The target is the Activator of Hsp90 ATPase homologue 1/2-like C-terminal domain-containing protein from Bdellovibrio.

Target sequence: MKDSIELSINLKASSGWIWNALTDRGELENWWSESVVLEPKVGGAFKEPWMDDEGDKQMASGKVVKLKKEQFITFTWREKSWPKTAVTECTFTIEDTGKERVLTLEHSGWDTLPAEIRAKTIKDFKVGWGYHLKELKSYLDD

Starting antibody Fv, with each chain numbered sequentially: VH: QVQLVQSGAEVKKPGASVKVSCKAFGYTITLFPMHWVRQAPGQGLEWVGWIRGKRGRTNYAQKFQGRVTMTRDTSISTAYMELSRLRSDDTAVYYCARETHAVGALDIWGQGTMVTVSS VL: DIQMTQSPSSVSASVGDRVTIACRASESVRNFVNWYQQRPGKAPQLLIYAADNLKSGVPSRFSGSGSGTDFTLTINSLQPEDFATYYCQQTYRYPNTFGGGTKLEIK

Computed backbone of the complex, before any changes:
Amino acid sequence: MKDSIELSINLKASSGWIWNALTDRGELENWWSESVVLEPKVGGAFKEPWMDDEGDKQMASGKVVKLKKEQFITFTWREKSWPKTAVTECTFTIEDTGKERVLTLEHSGWDTLPAEIRAKTIKDFKVGWGYHLKELKSYLDD
Amino acid sequence: QVQLVQSGAEVKKPGASVKVSCKAFGYTITLFPMHWVRQAPGQGLEWVGWIRGKRGRTNYAQKFQGRVTMTRDTSISTAYMELSRLRSDDTAVYYCARETHAVGALDIWGQGTMVTVSS
Amino acid sequence: DIQMTQSPSSVSASVGDRVTIACRASESVRNFVNWYQQRPGKAPQLLIYAADNLKSGVPSRFSGSGSGTDFTLTINSLQPEDFATYYCQQTYRYPNTFGGGTKLEIK
Repeated sequence: MKDSIELSINLKASSGWIWNALTDRGELENWWSESVVLEPKVGGAFKEPWMDDEGDKQMASGKVVKLKKEQFITFTWREKSWPKTAVTECTFTIEDTGKERVLTLEHSGWDTLPAEIRAKTIKDFKVGWGYHLKELKSYLDD
Repeated sequence: QVQLVQSGAEVKKPGASVKVSCKAFGYTITLFPMHWVRQAPGQGLEWVGWIRGKRGRTNYAQKFQGRVTMTRDTSISTAYMELSRLRSDDTAVYYCARETHAVGALDIWGQGTMVTVSS
Repeated sequence: DIQMTQSPSSVSASVGDRVTIACRASESVRNFVNWYQQRPGKAPQLLIYAADNLKSGVPSRFSGSGSGTDFTLTINSLQPEDFATYYCQQTYRYPNTFGGGTKLEIK
């Protein structure tokens, strides 16, 4: 996908700890949000309730498409406010280089969004993912 | 109407403790990190720390380690910052501030609580 | 700790002027810089997040730019309500340090 977001961080934590940080509710609250759910099974739920600057409740949601424990998890992502035909896809990938683990986030499918909002939405998501991954690194390297 | 309302001004002697409250309205307090930031008279802003998550994980600036405790009472939507062994250079306005979703910025601030430490 | 050095510490300007405020980080903070406005006697208010993103409801005469170590806040066509103190903040590493502030005064 031409407009794919791809961000990586290097982590000292084991693949097992990284996997737990991505999929356990008690861990997700330390770097993402207490409300995030990412159930590590095919058809498992992805949910992130959130609140915008105006105080209005929003919802990101989707389903896990494929996974391999401690290696990758792929899930769909759509916002409540998007047209029903708009859906994107996220993959977290863990690569073990021996000395460190590299966690990569890929977020694609932006061409399903109306062209009018696509560029701004990609920019906003890249900012948000950049922040979350920085928080994850801080949490796991601690 | 999202807002943060803080407790009133405090005058303390050196060596005492102060506990400032910050009541949240219009949102669930555990869904957003709560920061504390202080400002000495005529000076700039200084980050004190935050509390986040359902379990109340904290992170404090090293200069406050061992003297600051941040807590919450979710049943009354209130965050607290307690600072002990007060010194004259702790005289400041103390702000609570909510971290925005997914951006790390402080979008909602309390009105501030003046804490004066004098002998 | 990452130091955020703001310049100038104060500036005198007239309504209608263009003002630029600089903030330099002691090491790269990527784009993790926010800008706040503080009017006398008031709490700070968020203007810009992630270096160049305008908070909803903030007038378009405010803009931010920069990445890495060098950041700027620009106010085009200064208005009476813009006379305040401005702070940058990095959120790349803890503690989330602020710049020393820039007081914008009426000329």

Every structure and effect described here comes from computational prediction, not measurement.

The first variant carries VL T91N, in CDR-L3, and is predicted to bind more tightly than the starting design. Threonine and asparagine both make a backbone hydrogen bond to target K134, so the contacts do not explain the gain. This variant becomes the parent, the best design so far, on which further substitutions are made.

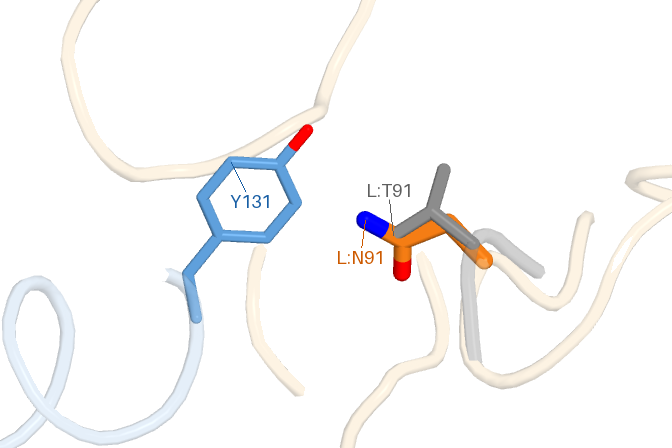
VL T91N near target Y131, with the old side chain in gray, the new one in orange and the target in blue. Throughout, dashed lines are the polar contacts of just the one model drawn; the text goes by what most predictions agree on, which may be fewer bonds.

With VH G104A, in CDR-H3, the modelled interaction gets much weaker. Glycine only grazes target Y131, whereas alanine presses against it. Elsewhere, VH K54 and VH R98 lose their hydrogen bonds to target E34 and D53, and VH K54 approaches the like charge of target R25. There may be too little room for even a methyl group, or the loop may need glycine's backbone freedom. Glycine stays.

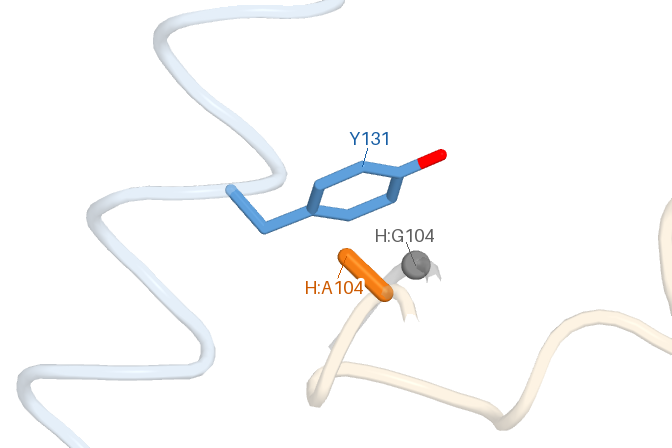
VH G104A beside target Y131.

Pairing VH T100M with VH A102W in CDR-H3 leaves predicted binding about the same. Methionine, like threonine, scarcely reaches target D53. Tryptophan exchanges alanine's contact with target H132 for contacts with target W77, F125 and G128. A large ring evidently can be accommodated here, but the pair brings no net benefit and is not kept.

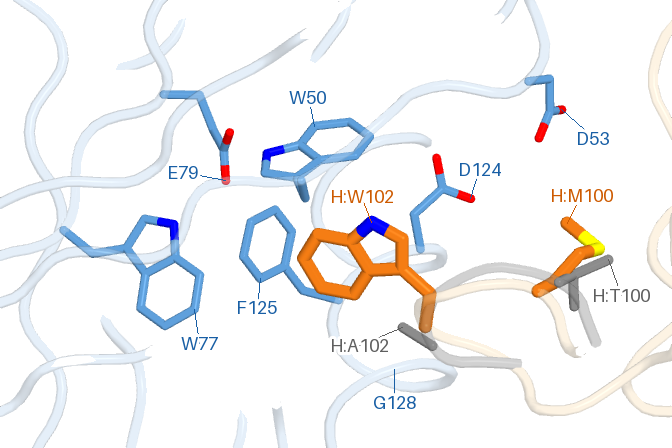
VH T100M and A102W among target residues including D53, W77, F125 and G128.

A variant combining VH R52Y in CDR-H2 with VH V103T in CDR-H3 is predicted to bind more tightly. The arginine's salt bridge to target E135 disappears, and tyrosine finds no stable partner. Threonine settles against target V127, which valine only brushes. The closer fit may outweigh the lost ion pair, whose charges are costly to desolvate, but neither substitution is tested alone. Both pass into the parent.

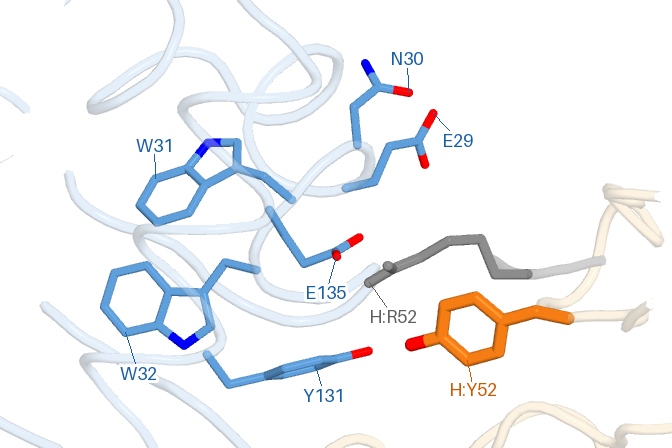
VH R52Y with target E29, N30, W31, W32, Y131 and E135.

VH F32R, in CDR-H1, makes no appreciable difference to the modelled interaction. Phenylalanine rests on target M51 and D53. Arginine keeps the M51 contact, hydrogen-bonds to the backbone of target M51 and D52, and forms a salt bridge with D53. Its charge suits this acidic stretch, but the new bonds may only repay the cost of dehydrating and ordering a flexible side chain. The parent keeps phenylalanine.

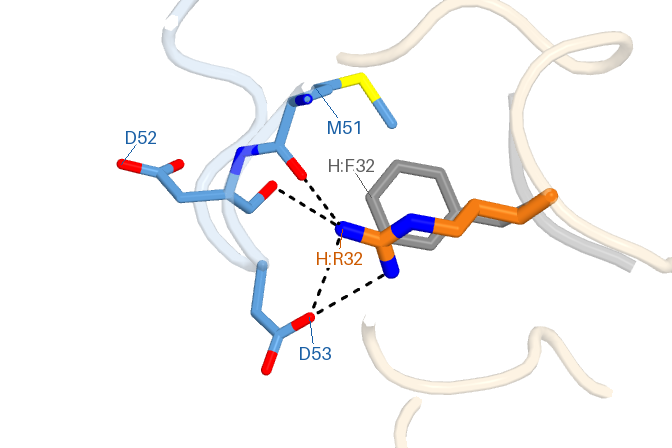
VH F32R alongside target M51, D52 and D53.

Predicted binding is also essentially unchanged by VH L31Q, in the same loop. Glutamine lies against target M51 as leucine does, and VH F32 gains a contact with target D52. The position seems not to require a purely hydrophobic side chain. The parent stays as it is.

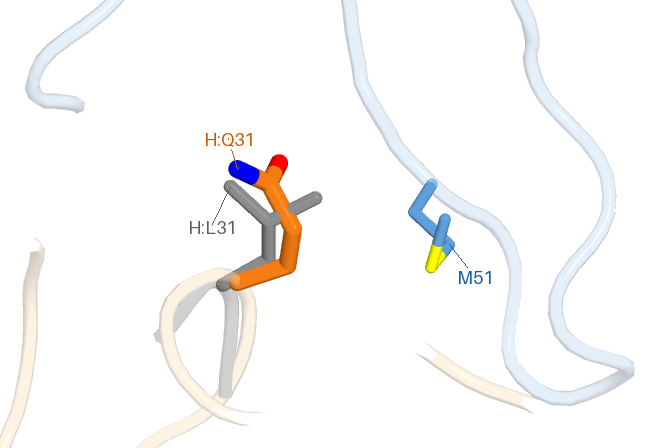
VH L31Q next to target M51.

When VH G26T in CDR-H1 accompanies VH T100N in CDR-H3, the variant is predicted to bind more weakly. Position 26 remains at the fringe of the interface. VH T100 sits against target D53 in the current parent, and asparagine largely gives up that contact. VH V2 also leaves target E54, and VH T28 and L31 leave target M51, although other contacts form. A looser hold on this segment is a plausible cause, and both substitutions are dropped.

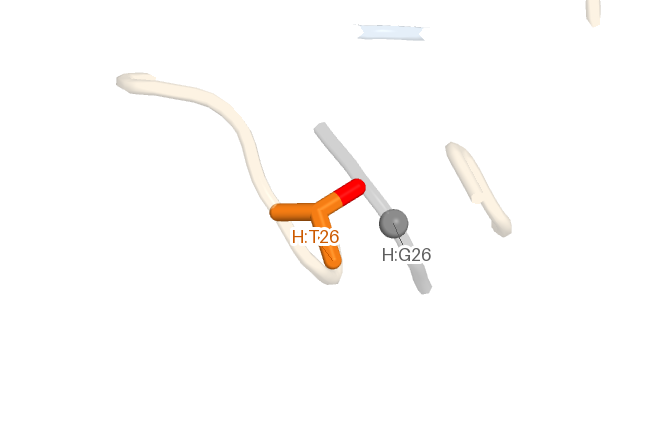
VH G26T, with no target residue close enough to be drawn.

The CDR-H3 pair VH R98H and VH E99M weakens the modelled interaction. Arginine lies along target D53 and hydrogen-bonds to its backbone, while the shorter histidine makes no lasting contact. Methionine replaces glutamate's hydrogen bond to target Y131 with simple packing. The loss of either polar interaction could account for the result, and neither substitution is retained.

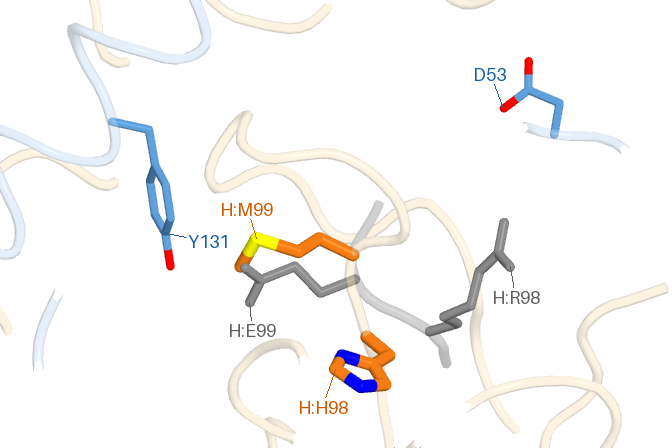
VH R98H and E99M with target D53 and Y131.

Combining VH F32L in CDR-H1 with VH T100S in CDR-H3 gives weaker predicted binding. Leucine does not maintain the aromatic ring's contacts with target M51 and D53. Serine hydrogen-bonds to D53 in place of threonine's packing, but VH H101 loses its backbone hydrogen bond to the same residue. The smaller side chains probably cover this surface less well, and the parent is unchanged.

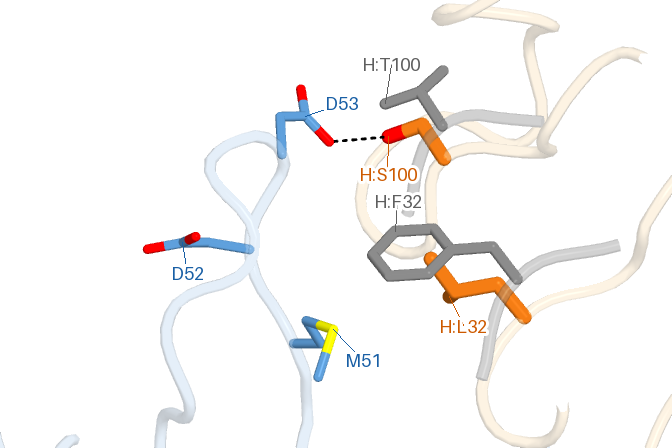
VH F32L and T100S near target M51, D52 and D53.

The variant with VH A102T and VH T103D, adjacent in CDR-H3, is predicted to bind far more weakly. It cannot be placed reliably on the target, so its contacts are unknown. In the parent, VH A102 skims target V127, G128, Y131 and H132, and VH T103 leans on V127. A carboxylate against this largely nonpolar helical face would probably be costly, though the branched threonine at 102 may contribute too. The pair is set aside.

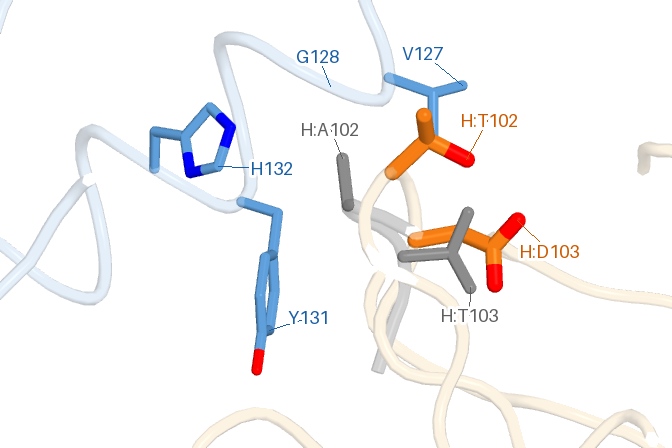
VH A102T and T103D laid onto the parent's pose, with target V127, G128, Y131 and H132.

With VH G53L in CDR-H2 and VH R98Y in CDR-H3, the modelled interaction gets weaker. Leucine, like glycine, has only marginal contact with target E34. Tyrosine loses the arginine's hold on target D53, and VH L31 and F32 slip off target M51. Histidine at 98 gives up the same hold, which suggests that arginine matters, although each replacement comes with a second substitution. Neither change is carried forward.

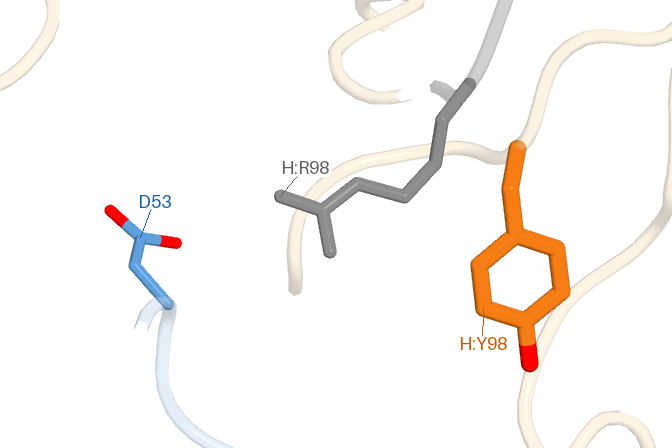
VH R98Y and target D53.

VH G26D in CDR-H1 together with VH A102I in CDR-H3 is predicted to weaken binding. Aspartate remains at the edge of target E54 and G55, and isoleucine makes only glancing contact with target V127, G128 and Y131. The contacts therefore offer little explanation. Repulsion from E54 or awkward branching at 102 is possible, but bulk alone is unlikely, since the tryptophan variant holds level. The parent stands.

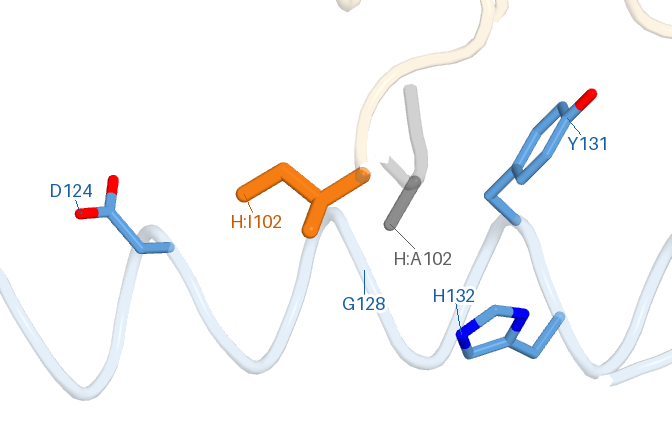
VH A102I with target D124, G128, Y131 and H132.

A variant bearing VH K54R in CDR-H2 and VH H101A in CDR-H3 is expected to bind more weakly. Arginine preserves lysine's packing and backbone hydrogen bond with target E34 and adds a salt bridge to it. Alanine keeps the backbone hydrogen bond to target D53 but loses histidine's contact with target W50. That ring contact may be worth more than the added ion pair. Both substitutions are left behind.

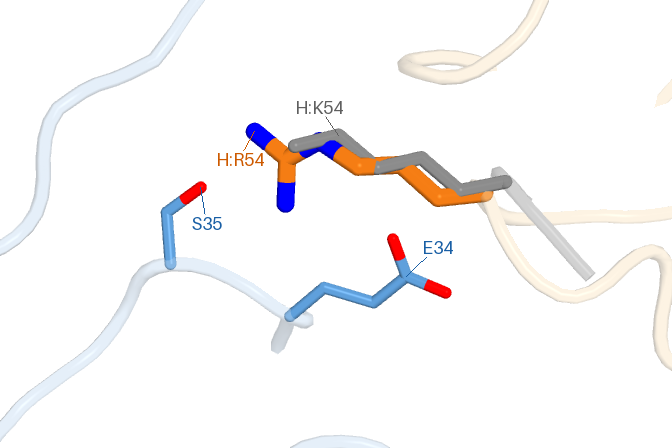
VH K54R beside target E34 and S35.

When VH L31Q in CDR-H1 is joined by VH D107G in CDR-H3, the modelled interaction gets stronger. Glutamine now only brushes target E34, S35, W50 and M51, whereas leucine rests on M51. Glycine removes a negative charge close to target D53, and VH T30 and Y52 gain hydrogen bonds to target E34. Because L31Q alone has little effect on the same parent, relief of charge repulsion by D107G is the likeliest source of the gain. Both are kept.

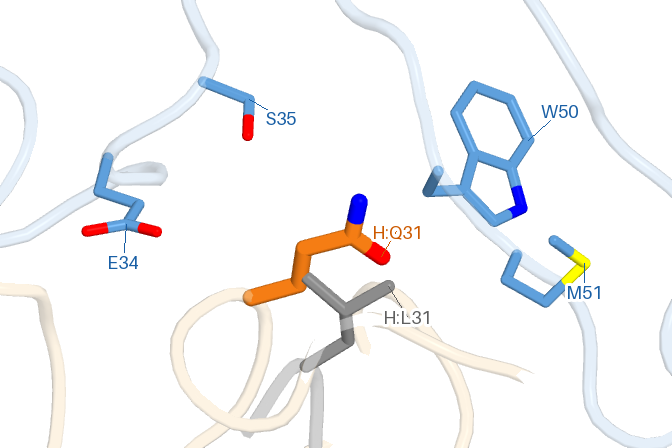
VH L31Q with target E34, S35, W50 and M51.

This variant is the best of the series. It carries VL T91N and VH L31Q, R52Y, V103T and D107G, has a confidently modelled interface, and is predicted to bind far more tightly than the starting design.

Final sequence: VH: QVQLVQSGAEVKKPGASVKVSCKAFGYTITQFPMHWVRQAPGQGLEWVGWIYGKRGRTNYAQKFQGRVTMTRDTSISTAYMELSRLRSDDTAVYYCARETHATGALGIWGQGTMVTVSS VL: DIQMTQSPSSVSASVGDRVTIACRASESVRNFVNWYQQRPGKAPQLLIYAADNLKSGVPSRFSGSGSGTDFTLTINSLQPEDFATYYCQQNYRYPNTFGGGTKLEIK

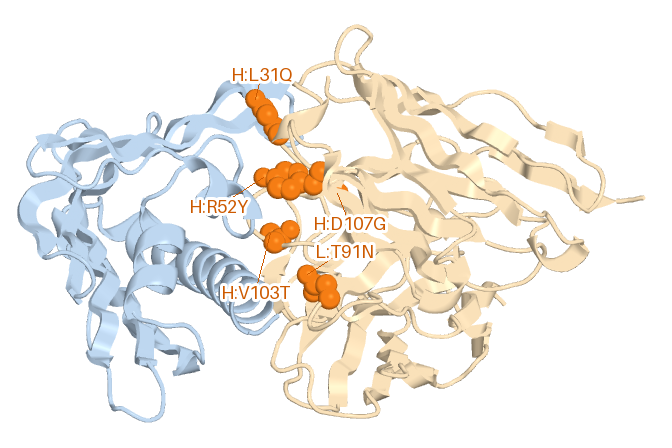
The whole final complex, with the target in pale blue, the binder in pale orange and the side chains that differ from the start as orange spheres.

The predictions favor a binder that meets the target's acidic patches with positive charges and hydrogen-bond donors. Around target D53, this means VH R98, VH T100 and VL K55, with no carboxylate at VH 107. Target E29, N30 and E34 are served by VH T30, Y52, K54, R55 and R57. Around target W50 and M51, the favored design places rings at VH 27, 32 and 101, although arginine does about as well at 32.

Along the target helix from K123 to E135, the predictions favor aromatic side chains at VL 32, 49, 92 and 94, an acid at VL 52 opposite target K123, and asparagine over threonine at VL 91. CDR-H3 fares best against this helix with glutamate at VH 99, a small neutral residue at 103 and glycine at 104. The clearest thing to avoid is adding a side chain at VH 104. Paired substitutions also caution against an acid at VH 103, β-branching at 102, and replacing VH G26, R98 or H101. An extra salt bridge or a larger side chain does not by itself ensure tighter predicted binding.